Minibinder design against 8-oxo-dGTP diphosphatase

The target was 8-oxo-dGTP diphosphatase from Alphaproteobacteria.

Target sequence: MLITEADTSPPVPSDGCWNAPEPPPGAGRPIVLVAAAALVDADGRVLLTRRPEGKTMAGLWEFPGGKVGDGETPEEALVRELEEELGIDTRRSCLAPIGFASHAYADFHLLMPLYVCRTWQGTPHAREGQELAWVRPARLGDYAMPPADAPLVPLLRDLL

Starting binder sequence: MKIQILKGSIRYEGDNFIIDIVYKIKDGPAPGSGIVIDFEKNEITVFGKKFSLDNKVIKTQIPSDKYEVTETFRKEDDILKMRLELKKIN

The two are predicted to dock like this:
Amino acid sequence: MLITEADTSPPVPSDGCWNAPEPPPGAGRPIVLVAAAALVDADGRVLLTRRPEGKTMAGLWEFPGGKVGDGETPEEALVRELEEELGIDTRRSCLAPIGFASHAYADFHLLMPLYVCRTWQGTPHAREGQELAWVRPARLGDYAMPPADAPLVPLLRDLL
Amino acid sequence: MKIQILKGSIRYEGDNFIIDIVYKIKDGPAPGSGIVIDFEKNEITVFGKKFSLDNKVIKTQIPSDKYEVTETFRKEDDILKMRLELKKIN
Repeated sequence: MLITEADTSPPVPSDGCWNAPEPPPGAGRPIVLVAAAALVDADGRVLLTRRPEGKTMAGLWEFPGGKVGDGETPEEALVRELEEELGIDTRRSCLAPIGFASHAYADFHLLMPLYVCRTWQGTPHAREGQELAWVRPARLGDYAMPPADAPLVPLLRDLL
Repeated sequence: MKIQILKGSIRYEGDNFIIDIVYKIKDGPAPGSGIVIDFEKNEITVFGKKFSLDNKVIKTQIPSDKYEVTETFRKEDDILKMRLELKKIN
């Protein structure tokens, strides 16, 4: 058994009954795990990327990232995806989790940890035909985003 | 800046992971905030998900055929603790 770092926070109290609404019953939807980054430049702007026309959700802006593959961690996937999509090199130690998206689509459930990253080598540039925009946190709400990404915008406004 | 992250970590055990994030709410929520408190309705909204403030702890299971996925929110005064836990069930 791998030893994990213990969380000093107490577990959910035994009297903390499940009073939250249960999610709708699913027929065992597959989980799709995606890792995504809020890349923050020296001016405090966040990078968004926009899918090319002709793709599903074309014209929507999203945080860069991608699916976590077999045998890799979310941070490993994110480092790989940032190089593939933007041509930048960063390290797992430069990624800090700041939130996550959890969204039920018709055919799958998306789980998307969001990491902040302030340190990388290279200049982000589009390697896959996407558009790029460096956006001040206060202006993130001006960009149309997928349902999973959009709720993370208020987090970034409050944090950055 | 309306919130501060006090702790953000991810831990792994094989294919399983746990993400823990602890926020401090510094100025109370404002419109457009990622954490919004509505005292008239006794509700809190966290990243678009709405919960009753009558509960100190909210725990949600997400149905899946290959994973147990648990989302836990715990609010104590101006501290919000969030946990995402993913465990492979194969």

The structures and binding effects described here, however plausible, were computed and not measured.

Round 1. The changes R11K, K59Y and L84F were made together. The binder's Leu84 had rested against the target's Phe100 and Leu111, Arg11 had only grazed the target's Thr4, and Lys59 had made no lasting contact. Once assessed, the variant was predicted to underperform the current lead, which was still the starting design. It could not be placed reliably on the target. A rigid phenylalanine may have crowded the space that leucine filled, though the other changes could also have contributed.

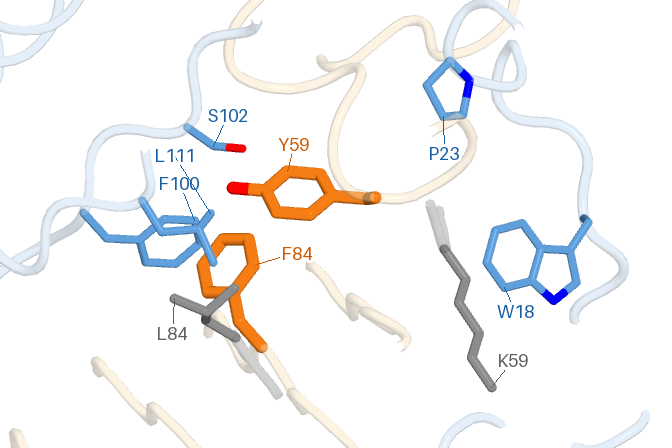
K59Y and L84F with target residues including Trp18, Phe100 and Leu111, showing old side chains in gray, new ones in orange and the target in blue. Each close-up shows one of several predicted models, with close polar atoms joined by dashes; a bond that most other predictions lack is treated as absent in the text.

Round 2. Y12S replaced a binder tyrosine that lay against the target's Thr73 and Pro74 and hydrogen-bonded to its Glu75. The predicted effect on binding was a decrease, and the change was dropped. No dependable binding arrangement emerged. Serine keeps a hydroxyl but lacks the ring, so it probably could neither cover the proline nor reach the glutamate.

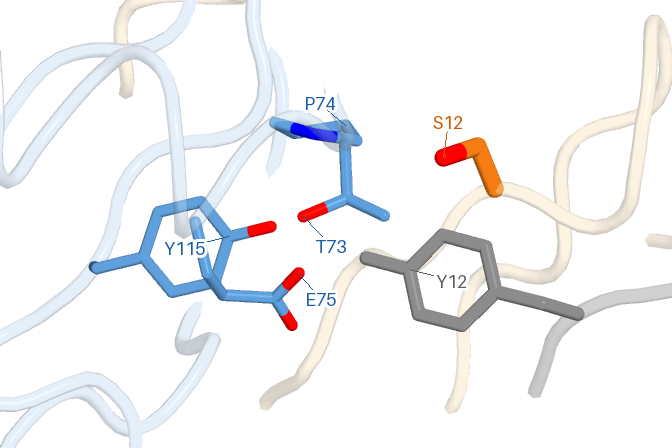
Y12S with the target's Thr73, Pro74, Glu75 and Tyr115.

Round 3. This round combined Y23E, Q61Y and P63D. The binder's Tyr23 had hydrogen-bonded to the backbone of the target's Ile98 and leaned on its Leu155. Gln61 had brushed the target's Trp18, and Pro63 its Pro25, Gly26 and Arg29. Given these changes, the binder was expected to bind worse, and they were set aside. Its position on the target was uncertain. Putting a charge beside a nonpolar patch at position 23 was a plausible cause, but was not tested alone.

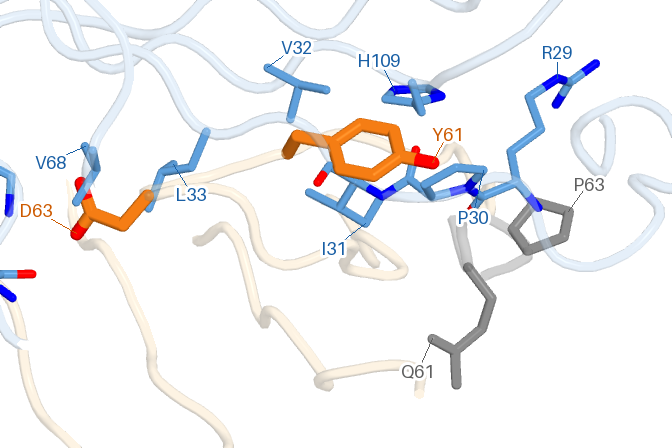
P63D and Q61Y with target residues including Arg29, Pro30, Ile31 and His109.

Round 4. K49Q removed a binder lysine that hydrogen-bonded to the target's Ser102, and V57F enlarged a valine that skimmed the target's Val12. Following these changes, the target was predicted to be bound worse than by the current lead, which stayed in place. The modelled complex was too uncertain to interpret. Glutamine's shorter reach or phenylalanine's bulk might have been responsible.

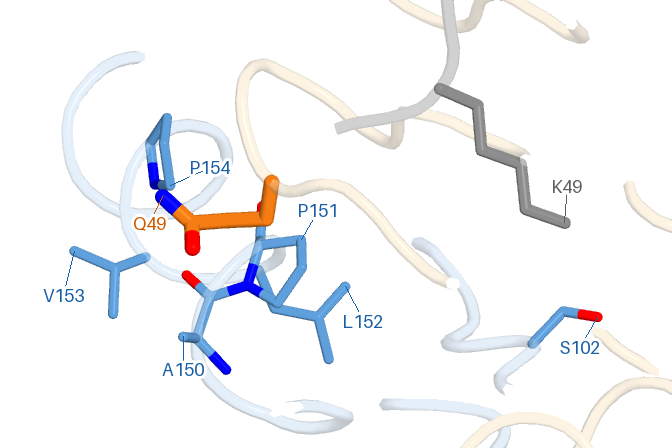
K49Q with target residues including Ser102, Pro151 and Leu152.

Round 5. I3V and Y67Q shrank binder side chains that sat against the target's Asp158 and Ile31, respectively. In the model, the pair appeared to leave the binder better at binding the target, and the variant became the current lead. Val3 and Gln67 kept the same partners while the binder moved, bringing its Pro63 onto the target's Ala27 and taking its Met1 off the target's Leu159. Smaller side chains may have allowed a more comfortable seating, though neither change could be credited individually.

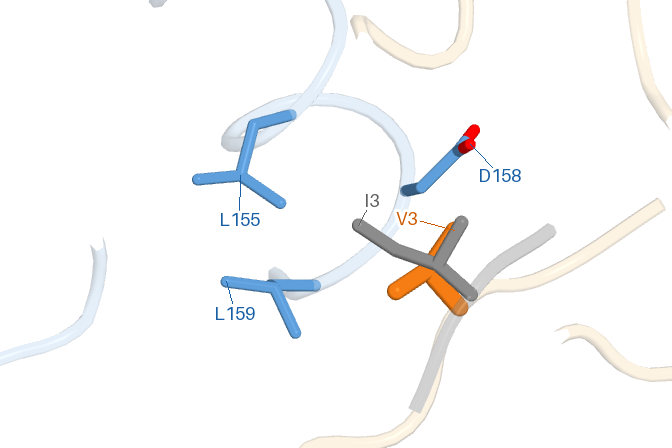
I3V with the target's Leu155, Asp158 and Leu159.

Round 6. I62D, S64V and D65Y altered a stretch of the binder where Ile62 met the target's His109, Ser64 its Ile31 and Asp65 its Gly28. Against the target, this form was predicted to perform far worse than the current lead and was discarded. No credible placement was found. Aspartate would be costly to shield from water in the spot isoleucine had occupied, and the loop changes may have added strain.

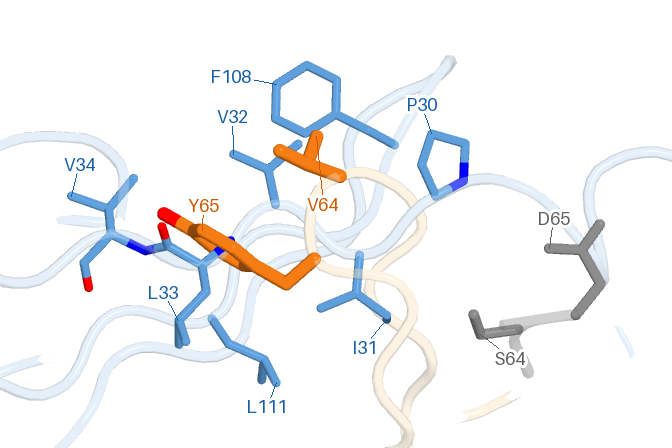
D65Y and S64V with target residues including Pro30, Ile31 and Leu33.

Round 7. The changes were Y23F, S33H and E71V. The binder's Tyr23 still engaged the target's Ile98 backbone and Leu155, while Ser33 now only skirted the target's Pro154, Leu155 and Asp158. The binder's Glu71 lay along the target's Phe100 and hydrogen-bonded to its Ser102. On assessment, the variant was predicted to fall far short of the current lead and was not kept. Its contacts could not be established. Neither phenylalanine nor valine has a side chain that can form the original hydrogen bonds, which may explain the loss.

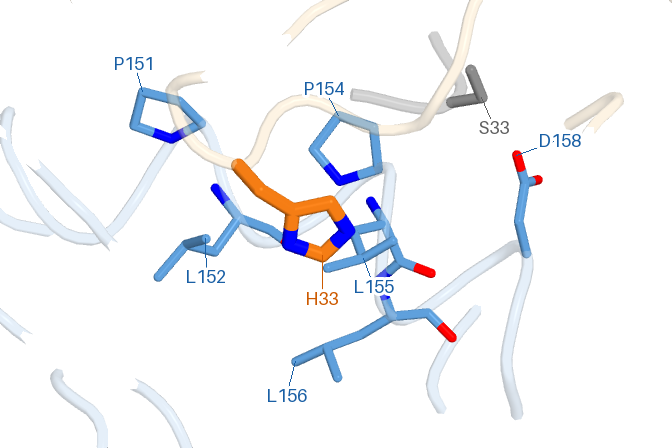
S33H with target residues including Pro154, Leu155 and Asp158.

Round 8. E71R reversed the charge of the binder residue facing the target's Phe100 and Ser102, and R74K altered one with no persistent target contact. The computed effect on binding was a large decrease, so the current lead stood. The variant had no well-defined position. The arginine was the likelier cause, since it is longer than glutamate and its side chain cannot accept a hydrogen bond from serine.

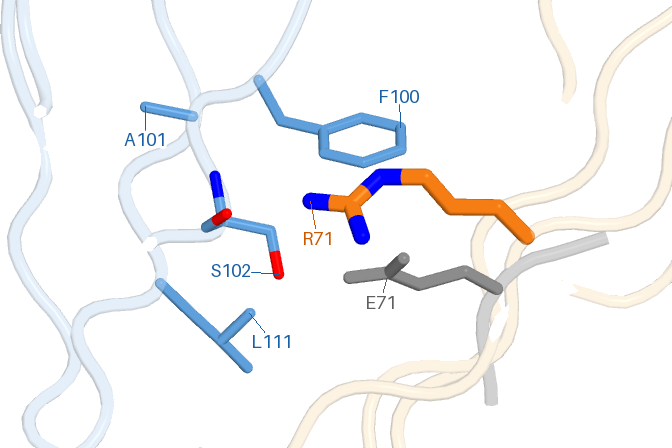
E71R with the target's Phe100, Ala101, Ser102 and Leu111.

Round 9. N55T changed a binder residue in faint contact with the target's Gly16 and Cys17, and E71M revisited the glutamate at the target's Phe100 and Ser102. With these changes, the binder was expected to bind worse, and neither was adopted. Thr55 made no regular contact, while Met71 kept Phe100 but lost the bond to Ser102.

The binder also moved. Its Ile10 reached the target's Pro97 and Tyr115, and its Ile19 reached Phe100. However, its Tyr12 lost the bond to the target's Glu75, its Phe47 left Leu155 and its Pro63 left Ala27. The added nonpolar contact apparently did not repay these losses, suggesting that Glu71's polar tip helped hold the binder in register.

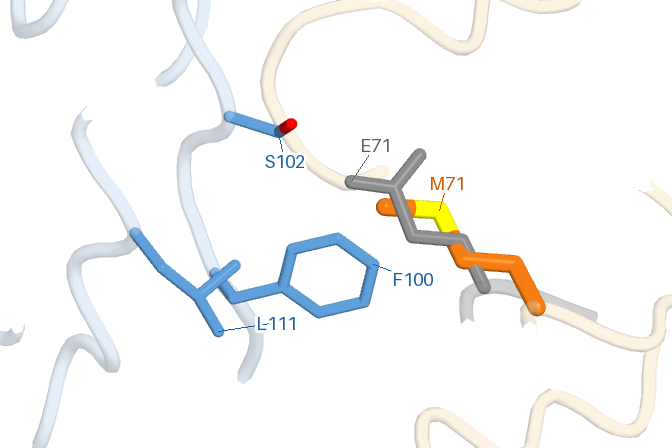
E71M with the target's Phe100, Ser102 and Leu111.

Round 10. Y23F took away the binder hydroxyl bonded to the target's Ile98 backbone, and I62T put a smaller, polar residue where isoleucine had met the target's His109. After these changes, the target was predicted to be bound far worse than by the current lead, and both were rejected. The model gave no trustworthy complex. The missing hydroxyl, the reduced nonpolar surface or both could have been the reason.

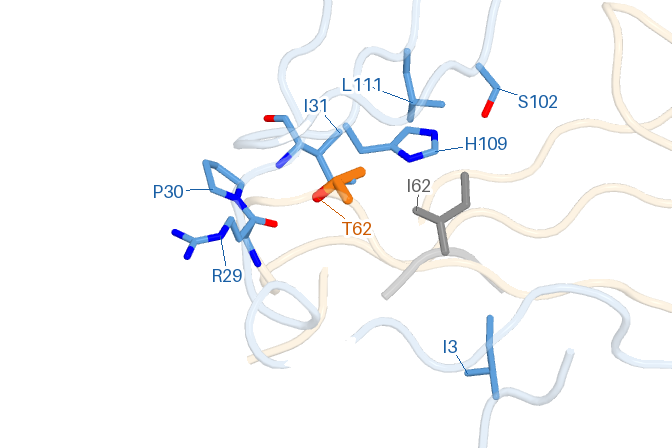
I62T with target residues including Ile31, His109 and Leu111.

Round 11. Y12K replaced the binder ring that covered the target's Thr73, Pro74 and Glu75 and hydrogen-bonded to the last of these. It came with Q61N, at a position then making no consistent contact. In the model, the pair left the binder far worse at binding the target, and it went no further. The binder's placement was unresolved. Lysine could in principle pair with Glu75, but, as with serine in round 2, the absent ring probably mattered.

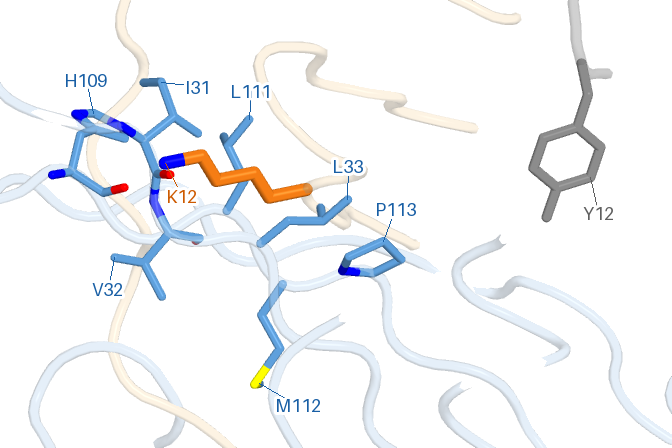
Y12K with target residues including Leu33, Leu111 and Pro113.

Round 12. Y23L changed the binder tyrosine at the target's Ile98 and Leu155, and K59M changed a lysine that glanced off the target's Trp18. Against the target, this form was computed to perform far worse than the current lead, which was retained. No reliable interface was obtained. Like glutamate and phenylalanine, leucine could not donate a side-chain hydrogen bond to the Ile98 backbone. This pattern implicated the hydroxyl, although every replacement at position 23 had come with other changes.

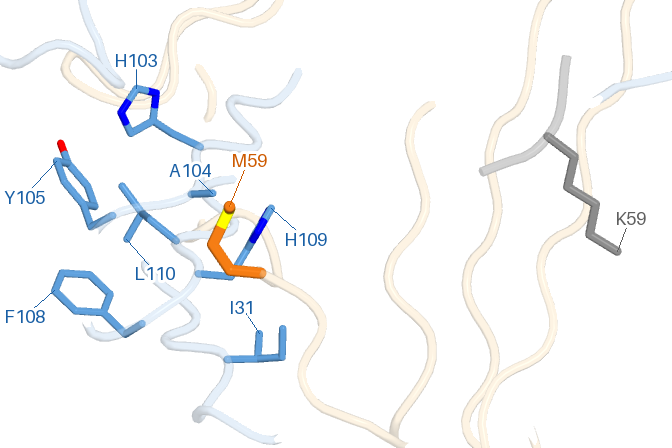
K59M with target residues including Tyr105, Phe108 and His109.

Round 13. P63I alone replaced a binder proline that rested on the target's Pro23 and Ala27. When assessed, the variant was predicted to outperform the current lead and took its place. Ile63 itself only grazed Pro23, but the binder resettled, with its Ile10 against the target's Glu75 and its Ile62 against Ile31. The benefit was therefore probably indirect. Removing proline frees a backbone NH and relaxes the geometry of a strand, which may have helped neighboring residues fit.

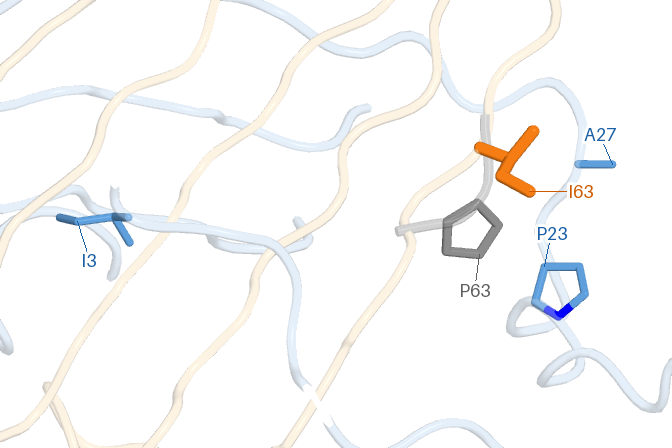
P63I with the target's Ile3, Pro23 and Ala27.

Round 14. I10V trimmed the binder side chain next to the target's Glu75, and T60F enlarged one that had no stable contact. The predicted effect on binding was an increase, and both changes were carried forward. Val10 touched the target's Pro97 as well as Glu75, and the binder's Ile21 also reached Pro97. The shorter valine may have let these strands sit closer. Phe60 still made no stable contact, so the interface offered no explanation for any part it played.

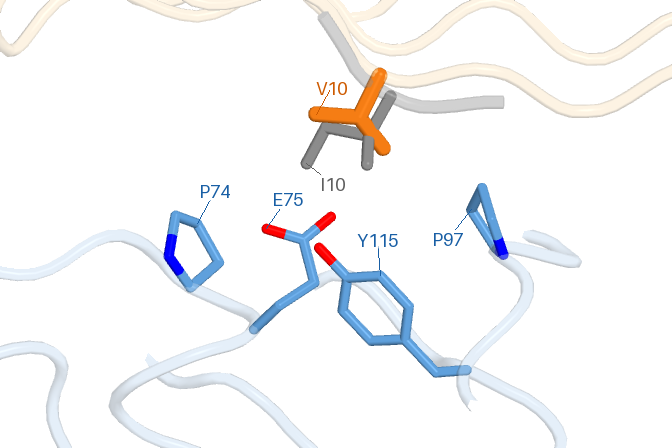
I10V with the target's Pro74, Glu75, Pro97 and Tyr115.

Round 15. N55L changed a binder residue that was by then not regularly touching the target, and I62L reshaped the side chain lying against the target's Ile31 and His109. Given this pair, the binder was expected to bind worse, and the current lead was unchanged. Leu62 kept His109 but lost Ile31, while Leu55 brushed the target's Cys17 and Asn19.

As the binder moved, its Ile58 met the target's Trp18, but its Ile21 left Pro97. Hydrogen bonds from the binder's Gly32 backbone to the target's Arg157, and from its Ser33 to Asp158, also disappeared. Isoleucine's branching may have suited position 62 better, though Leu55 could equally have drawn the binder out of position.

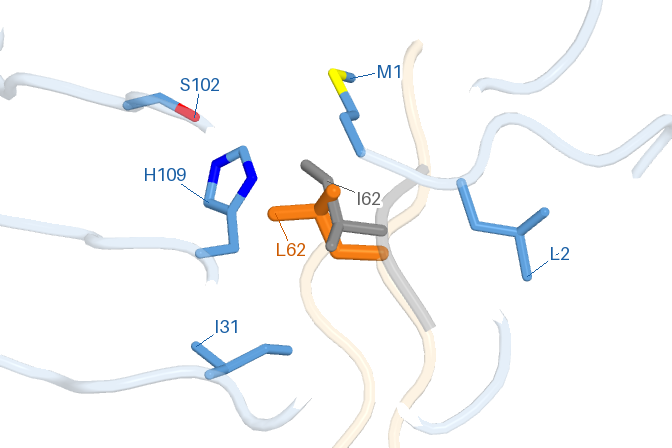
I62L with target residues including Ile31, Ser102 and His109.

Round 16. M1K, I21V and G34A were made together. The binder's Met1 had lain against the target's Leu159, Ile21 against its Pro97, Ile98 and Gly99, and Gly34 loosely beside its Pro154, Leu155 and Asp158. Following these changes, the target was predicted to be bound better than by the current lead, and all were kept.

Lys1 reached both Leu159 and Leu160, and Val21 held Pro97 and Ile98 but not Gly99. Ala34 nestled against Pro154 and Leu155, with its backbone hydrogen-bonded to Asp158. A change in seating cost the binder's Phe47 a contact with the target's Leu152, and its Lys49 a bond to the Ser102 backbone. Alanine's methyl group may have filled a gap and steadied the loop, but its effect was not isolated.

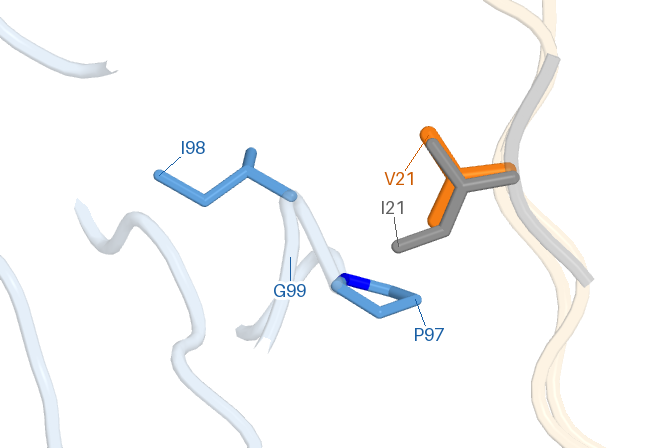
I21V with the target's Pro97, Ile98 and Gly99.

The round 16 design was the best overall, carrying M1K, I3V, I10V, I21V, G34A, T60F, P63I and Y67Q. It was predicted to bind far better than the starting design, and its interface was modelled with confidence.

Final binder sequence: KKVQILKGSVRYEGDNFIIDVVYKIKDGPAPGSAIVIDFEKNEITVFGKKFSLDNKVIKFQIISDKQEVTETFRKEDDILKMRLELKKIN

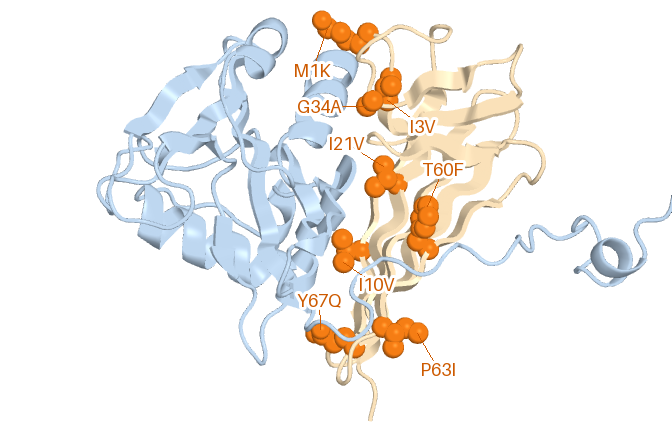
The whole final complex, with the target in pale blue, the binder in pale orange and side chains that differ from the start as orange spheres.

The predictions favored a largely nonpolar binder sheet held in place by well-aimed hydrogen bonds. Binder Val10, Ile19 and Val21 covered the target's Pro97, while Phe73, Met82 and Leu84 surrounded its Phe100. Binder Ile62, Ser64, Gln67 and Val69 gathered around the target's Ile31. The preferred polar anchors were Tyr12 for the target's Pro74 and Glu75, Tyr23 for its Ile98 backbone, and Glu71 for its Ser102. Only Tyr12 was tested on its own.

At the edges, the predictions favored small residues near the target's C-terminal helix, where binder Lys2, Val3, Ser33 and Ala34 all hydrogen-bonded to Asp158. They also preferred isoleucine to proline at binder position 63, whose backbone ultimately bonded to the target's Gly28, with Phe60 resting on the target's Pro21. They disfavored variants that replaced either anchoring tyrosine, removed the carboxylate at position 71, exchanged Ile62 for a polar residue or leucine, enlarged Leu84, or paired the loss of Lys49 with a bulkier residue 57.